# Substitutions in an antibody Fv against an XRE-family regulator

The target comes from a *Halarsenatibacter silvermanii* DNA-binding transcriptional regulator with an XRE-family helix-turn-helix domain.

Target sequence: MYYYYQKNRLDNLIKHRVERGLTQQDMADYLGMGRSTYQRKEYGENQFLLNESIILMLFFGEPFMDLFGDLFESFARMEVDKNS

Starting Fv: VH: QVQLVESGGGVVQPGRSLRLSCAASGFRFKIYIMHWVRQAPGKGLEWVAIIGHFGKEKYYADSVKGRFTISRDNSKNTLHLQMNSLRAEDTAIYYCAREAPPTQLLQFYYAMDVWGQGTTVTVSS VL: QSVLTQPPSVSEAPRQRVTISCSGSSSNIGSNGVNWYQQFPGKAPKLLIYYNNQRASGVSDRFSGSKSGTSASLAISGLQSEDEAYYYCAAWDSSTNSVVFGGGTKLTVL

In silico complex, binder last:
Amino acid sequence: MYYYYQKNRLDNLIKHRVERGLTQQDMADYLGMGRSTYQRKEYGENQFLLNESIILMLFFGEPFMDLFGDLFESFARMEVDKNS
Amino acid sequence: QVQLVESGGGVVQPGRSLRLSCAASGFRFKIYIMHWVRQAPGKGLEWVAIIGHFGKEKYYADSVKGRFTISRDNSKNTLHLQMNSLRAEDTAIYYCAREAPPTQLLQFYYAMDVWGQGTTVTVSS
Amino acid sequence: QSVLTQPPSVSEAPRQRVTISCSGSSSNIGSNGVNWYQQFPGKAPKLLIYYNNQRASGVSDRFSGSKSGTSASLAISGLQSEDEAYYYCAAWDSSTNSVVFGGGTKLTVL
């Protein structure tokens, strides 16, 4: 087993949200979900759906790795990290 | 209650400038894409401009490109339209409009779900 | 002159059904969702139908929308005098990066 799944808090997503003065409730409203549901996904306890991730990329105007790169900390190869 | 209120309209001579404002209340302004739409007397709706959530992405109708600038101040919940080099054909009611968010099925449709009552701009000699 | 083509006017008797057509192109209606707005004289437009066939909040189920190819249609059943208004179709146009409107249709209830 060369890979170990870890619960990965999405610190990059949190940073982008906080820098823009947005609450978790704001993001939950935008995505059409409950605040606690958004919080669990942002904290890595649950996963965003692919469509939700794409909506967030478009909302922030940021590449996938700049929002969700924390997911790869347990599985990332050096080549993947250099592309962010 | 969700509300948009435009201001700054008036009567101006051709070639002059005017700045419109739109005050938003009752909703989280910063999570919405915003539009300006105008309607000349007795005519239909004409789209003017769109601005993204954070003021970076902007698009304009060809009829106003280079003369009008859309902007927003998310800290004050305001949308603006700077109108330079005004022409008689710019005479219209100007509406501020809020765009509905996309569906969770990635359906982007640019629907304007909340409108202000408009502010009148008259460009005449 | 408008990018989307609508009839200038339609009329029909009360309790009947009327349709309003909207014709566009592959870069707007053919690729993007169609929205419909209702406008009473002296009032701001109001969103009626979004993304082809979804009713906005508080809109009667007498209103319905559809899209086929590069054309869209708004249908109003059980016509009432309060439906007398202007109706506009709209869509994003990917070739011009803009929202395009139809010229508007005046509905008269006879």

Binder residues carry H: (heavy) or L: (light), target residues have no prefix, and each chain is numbered sequentially.

The mostly helical site combines a hydrophobic patch (L22, Y30, I54, I55, L58, F59, F60) with charged R20, D26 and D29 and polar N51. All three heavy-chain CDRs contact it. Every structure and outcome here is a computed prediction, untested by experiment. Each trial starts from the baseline, the best design so far.

## Trial 1

Is binding preserved, improved or reduced following H:R28Y, H:H53F and H:L106Y?

Result: Greatly reduced, by prediction. The variant cannot be placed reliably. In the baseline, H:R28 forms a salt bridge with D26, H:H53 rests against Y30 and F59, and H:L106 meets N51, I54 and I55. Tyrosine cannot replace that salt bridge, one plausible cost.

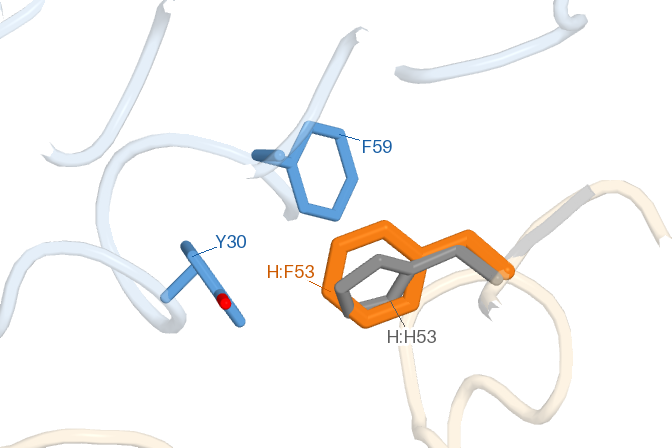
H:H53F overlaid on the earlier pose, with the old side chain gray, the new one orange, and target Y30 and F59 blue. These views use one predicted model apiece and draw its polar contacts as dashes; the text counts only contacts that most of the models share.

## Trial 2

Are H:K30R, H:P102L, H:Q104D and H:L106I together favourable or unfavourable for binding?

Result: Unfavourable, as modelled. Originally, H:K30 hydrogen-bonds to the R20 and G21 backbones, H:P102 touches Y30, and H:Q104 hydrogen-bonds to the backbone of target L31. Aspartate lacks glutamine's side-chain donor, which may matter, but the new contacts are uncertain.

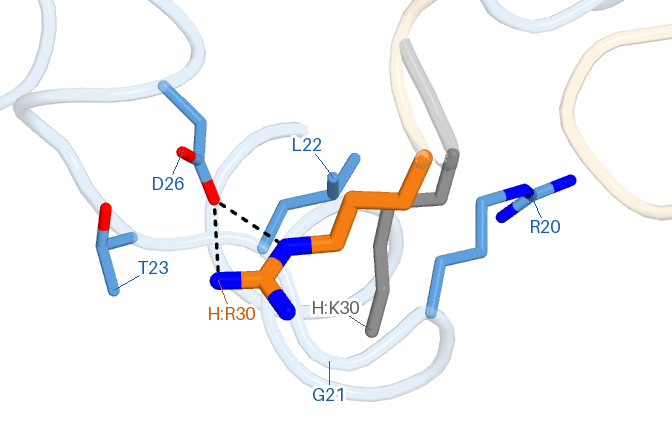
H:K30R beside target R20, G21 and L22.

## Trial 3

H:K30R, H:P101A, H:P102Q and H:L105P: keep or toss?

Result: Toss; predicted binding worsens sharply. No dependable complex emerges. Both original prolines lie against Y30, and because proline restricts the backbone, removing two and adding another may reshape CDR-H3.

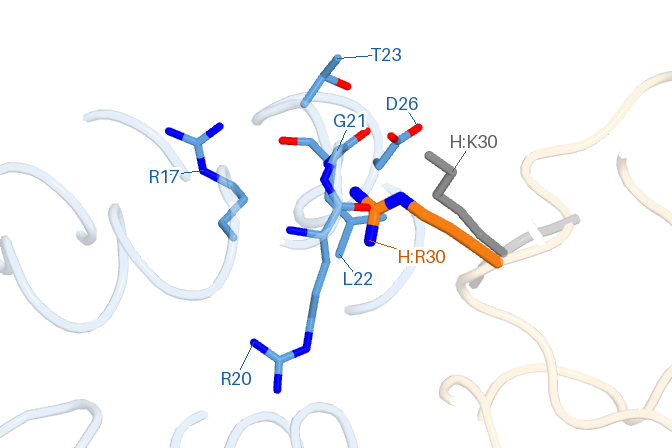
H:K30R overlaid on the earlier pose, near target R20, G21 and L22.

## Trial 4

With H:I31T, H:F54L, H:P101D and H:L106W, would the complex be more or less stable?

Result: Much less stable, as computed. Its geometry is unresolved. H:I31, H:F54 and H:P101 originally cover aromatic Y30, F59 and F60 between them, a surface that smaller or more polar replacements probably suit poorly. The bulk of H:W106 could also interfere.

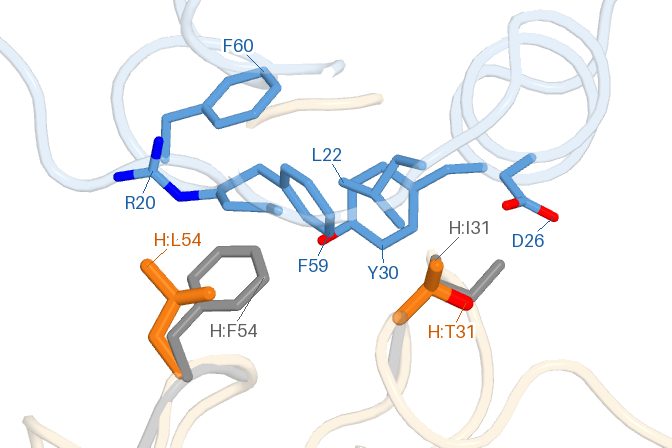
H:F54L and H:I31T overlaid on the earlier pose, near target L22, Y30, F59 and F60.

## Trial 5

Is the H:F54I variant likely to gain or lose affinity?

Result: Likely to lose much of its predicted affinity. The original ring nestles against R20, L22, F59 and F60, while the variant finds no convincing fit. Isoleucine is also hydrophobic, so this spot appears to need aromatic size and flatness.

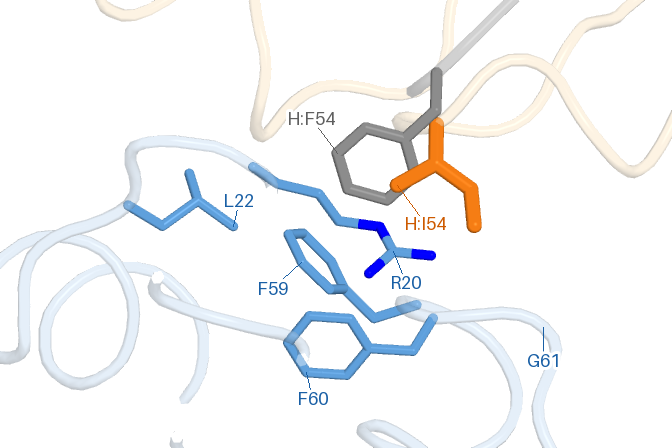
H:F54I among target R20, L22, F59 and F60.

## Trial 6

Is binding preserved, improved or reduced following H:K30A, H:H53R, H:T103S and H:F108Y?

Result: Reduced, in the model. The new arrangement is uncertain. Alanine cannot make the side-chain hydrogen bonds of H:K30, while H:R53 would bring charge toward Y30 and F59, and H:Y108 a hydroxyl toward L58. Any of these might contribute.

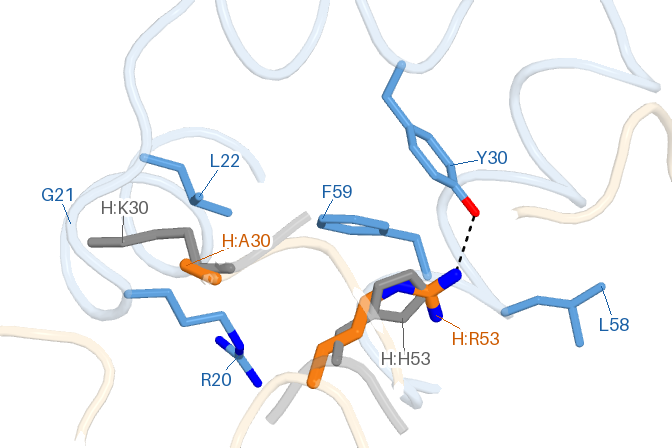
H:H53R and H:K30A near target R20, G21, Y30 and F59.

## Trial 7

Are H:F54W, H:P101F and H:L106P together favourable or unfavourable?

Result: Favourable for predicted binding, and this becomes the baseline. H:W54 keeps phenylalanine's partners and, having a ring NH, adds a hydrogen bond to the F59 backbone. H:F101 reaches D29 as well as Y30, and H:K56 no longer sits near the similarly charged R20. These changes apparently outweigh the packing lost by H:P106, which only grazes L58.

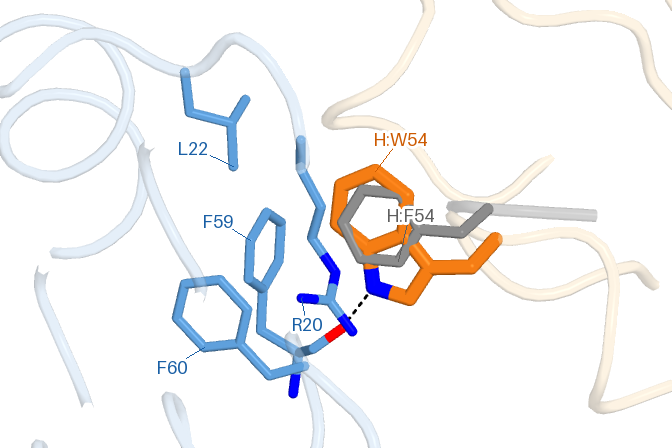
H:F54W among target R20, L22, F59 and F60.

## Trial 8

H:R28K, H:H53D, H:F101M and H:Y109F: keep or toss?

Result: Toss; computed binding is far weaker. The antibody docks differently. H:K28 loses the D26 salt bridge, H:D53 leaves Y30 and F59 to hydrogen-bond with R35 and S36, and H:M101 moves onto R35. Removing two rings beside Y30 may undermine the original fit.

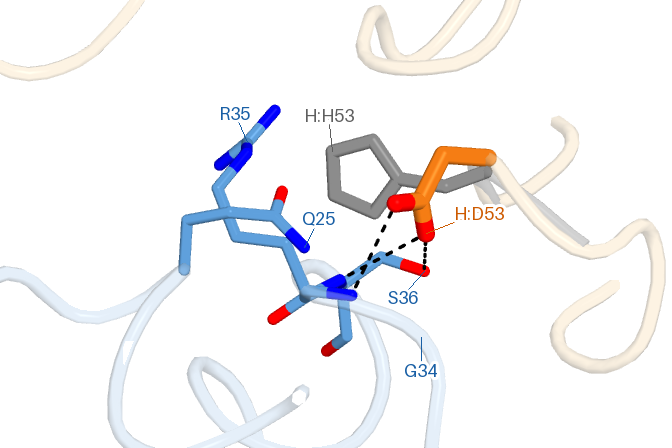
H:H53D near target G34, R35 and S36, with the old binder overlaid on the new pose.

## Trial 9

If H:P102L went into the binder, would the complex be more or less stable?

Result: Less stable, by prediction. Proline rests against Y30, whereas leucine makes no lasting target contact. The rigid ring probably helps hold the loop in place.

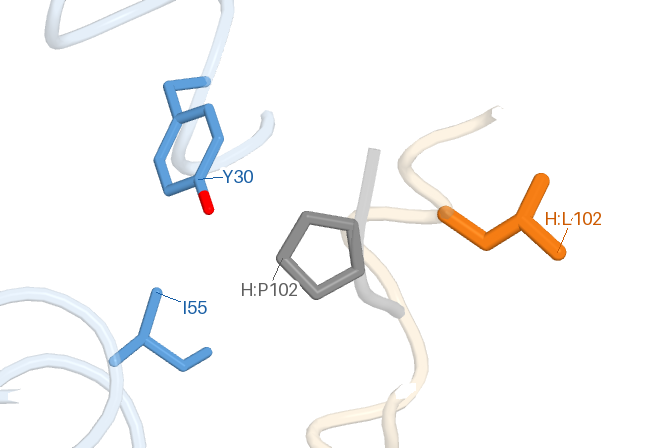
H:P102L near target Y30 and I55.

## Trial 10

Is the H:R28Q variant likely to gain or lose affinity?

Result: A large loss is expected. Arginine pairs with D26 and hydrogen-bonds to the G21 backbone; with glutamine, no reliable placement emerges. Glutamine can still donate hydrogen bonds, suggesting that arginine's charge and reach matter.

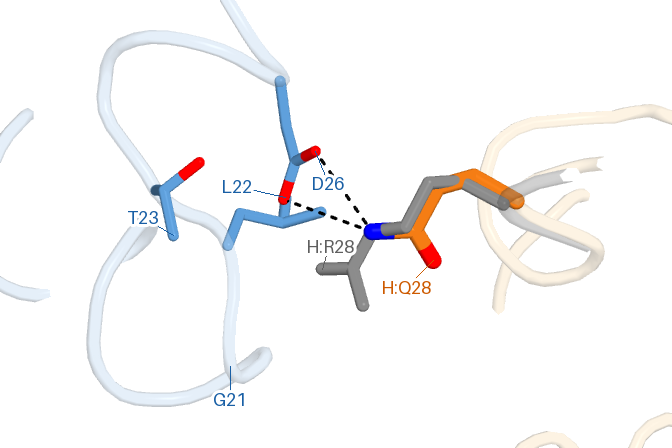
H:R28Q beside target G21 and D26.

## Trial 11

Is binding preserved, improved or reduced following H:W54Q, H:P102V and H:Y109M?

Result: Greatly reduced, as modelled. The binding mode is unclear. H:Y109 has no stable contact to lose, so likelier causes are removing tryptophan from the F59 and F60 patch and proline from Y30, consistent with trials 5 and 9.

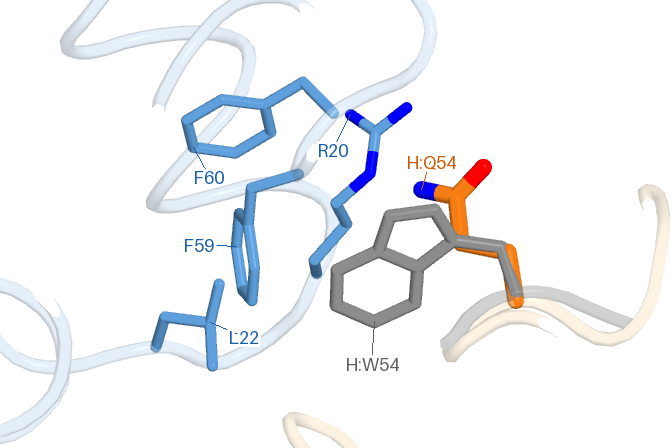
H:W54Q overlaid on the earlier pose, among target R20, L22, F59 and F60.

## Trial 12

Is H:I31L favourable or unfavourable for binding?

Result: Favourable, by prediction, and it joins the baseline. Leucine retains F59 and also touches D26. Elsewhere, H:L105 gains contact with I55, and H:R28 loses its packing against D26 but keeps the salt bridge. Leucine and isoleucine are isomers, so the benefit probably comes from shape.

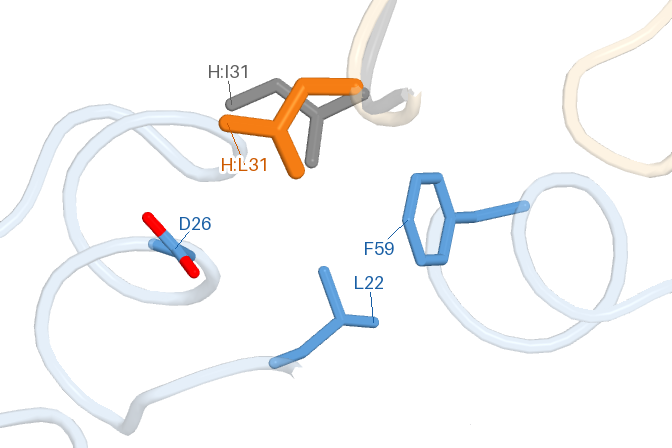
H:I31L beside target L22, D26 and F59.

## Trial 13

H:K30R, H:W54F and H:F101P: keep or toss?

Result: Toss; modelled binding falls steeply. H:R30 keeps lysine's contacts, but H:F54 loses the F59 hydrogen bond and H:P101 lets go of D29 and Y30. H:K56 again approaches R20, though it also pairs with E62. The two reversions seem the likeliest cause.

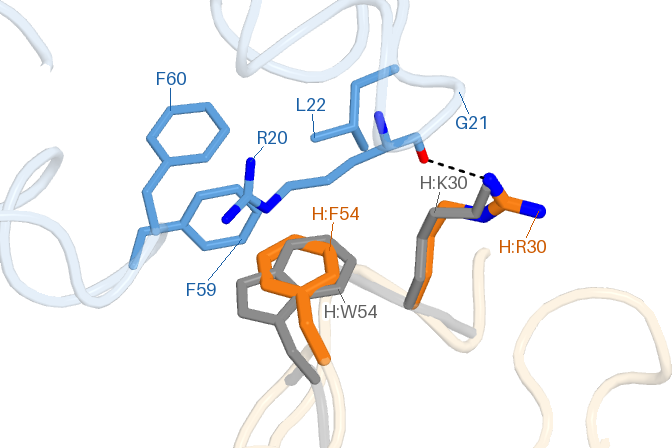
H:W54F and H:K30R near target R20, L22, F59 and F60.

## Trial 14

With H:K56R, H:L105E, H:P106I and H:Y109S, would the complex be more or less stable?

Result: More stable, as computed, and all four enter the baseline. Where lysine makes no lasting contact, H:R56 hydrogen-bonds to the F60 backbone despite nearby positive R20. The H:Q104 backbone also gains a hydrogen bond to N51. However, H:E105 gives up leucine's packing against I54 and I55, H:I106 only brushes I55, and H:S109 has no stable partner. These mixed changes do not fully explain the gain.

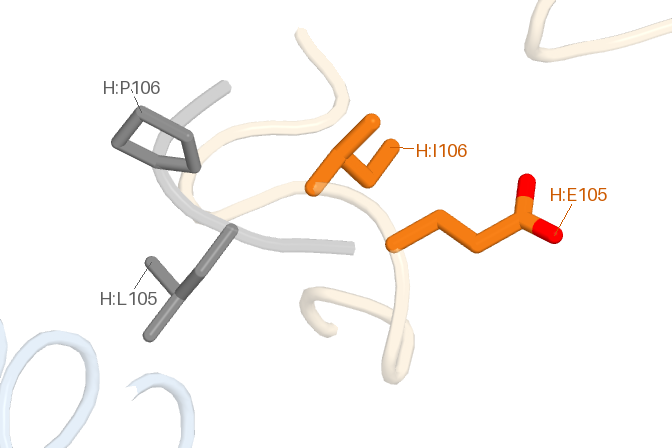
H:L105E and H:P106I, with the old binder overlaid on the new pose and no target residue near enough to draw.

## Trial 15

Is a variant with H:R28Q, H:K30Q and H:F108D likely to gain or lose affinity?

Result: Predicted to lose a great deal. No trustworthy arrangement emerges. Losing the D26 salt bridge may suffice, as trial 10 suggests. H:Q30 may also disturb contacts with R20 and L22, and charged H:D108 seems ill suited to L58.

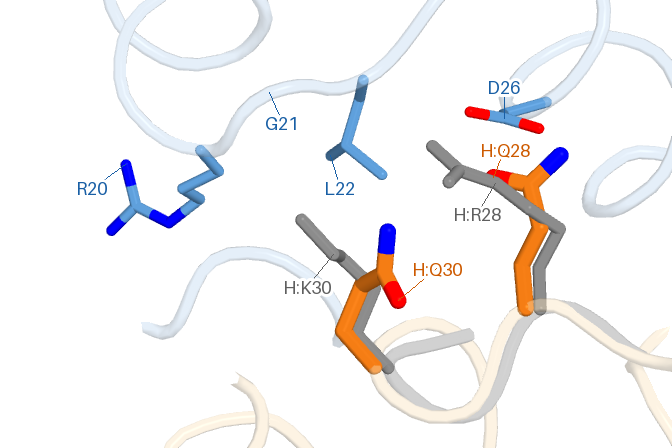
H:K30Q and H:R28Q overlaid on the earlier pose, near target R20, G21, L22 and D26.

## Which design comes out best?

The trial 14 design does, with a confidently modelled interface and far better predicted binding than the start. It carries H:I31L, H:F54W, H:K56R, H:P101F, H:L105E, H:L106I and H:Y109S.

Final Fv: VH: QVQLVESGGGVVQPGRSLRLSCAASGFRFKLYIMHWVRQAPGKGLEWVAIIGHWGREKYYADSVKGRFTISRDNSKNTLHLQMNSLRAEDTAIYYCAREAFPTQEIQFSYAMDVWGQGTTVTVSS VL: QSVLTQPPSVSEAPRQRVTISCSGSSSNIGSNGVNWYQQFPGKAPKLLIYYNNQRASGVSDRFSGSKSGTSASLAISGLQSEDEAYYYCAAWDSSTNSVVFGGGTKLTVL

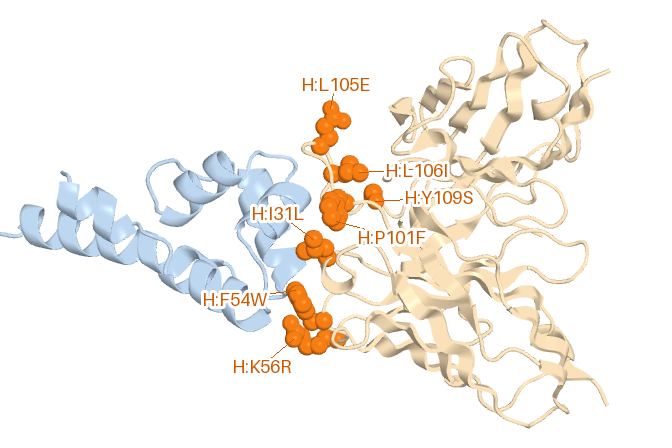
The final complex, with the target pale blue, the binder pale orange, and side chains that differ from the start as orange spheres.

## What does this target want from a binder?

The predictions favour fitted hydrophobic contacts supported by polar anchors. Single substitutions support arginine at H:28 for D26 and G21, leucine at H:31 for D26 and F59, an aromatic at H:54 for R20, L22, F59 and F60, and proline at H:102 for Y30. Grouped changes favour H:W54 and H:R56, both bonding to target backbone, and H:F101 against D29 and Y30.

The final interface also uses H:K30 at R20, H:H53 at Y30, H:Q104 and H:Q107 at N51, and H:F108 at L58, though none is tested alone.

The predictions argue against neutralising H:28, placing an aliphatic side chain at H:54 or loosening the loop at H:102, and more tentatively against swapping the rings at H:53 and H:108 for charged groups.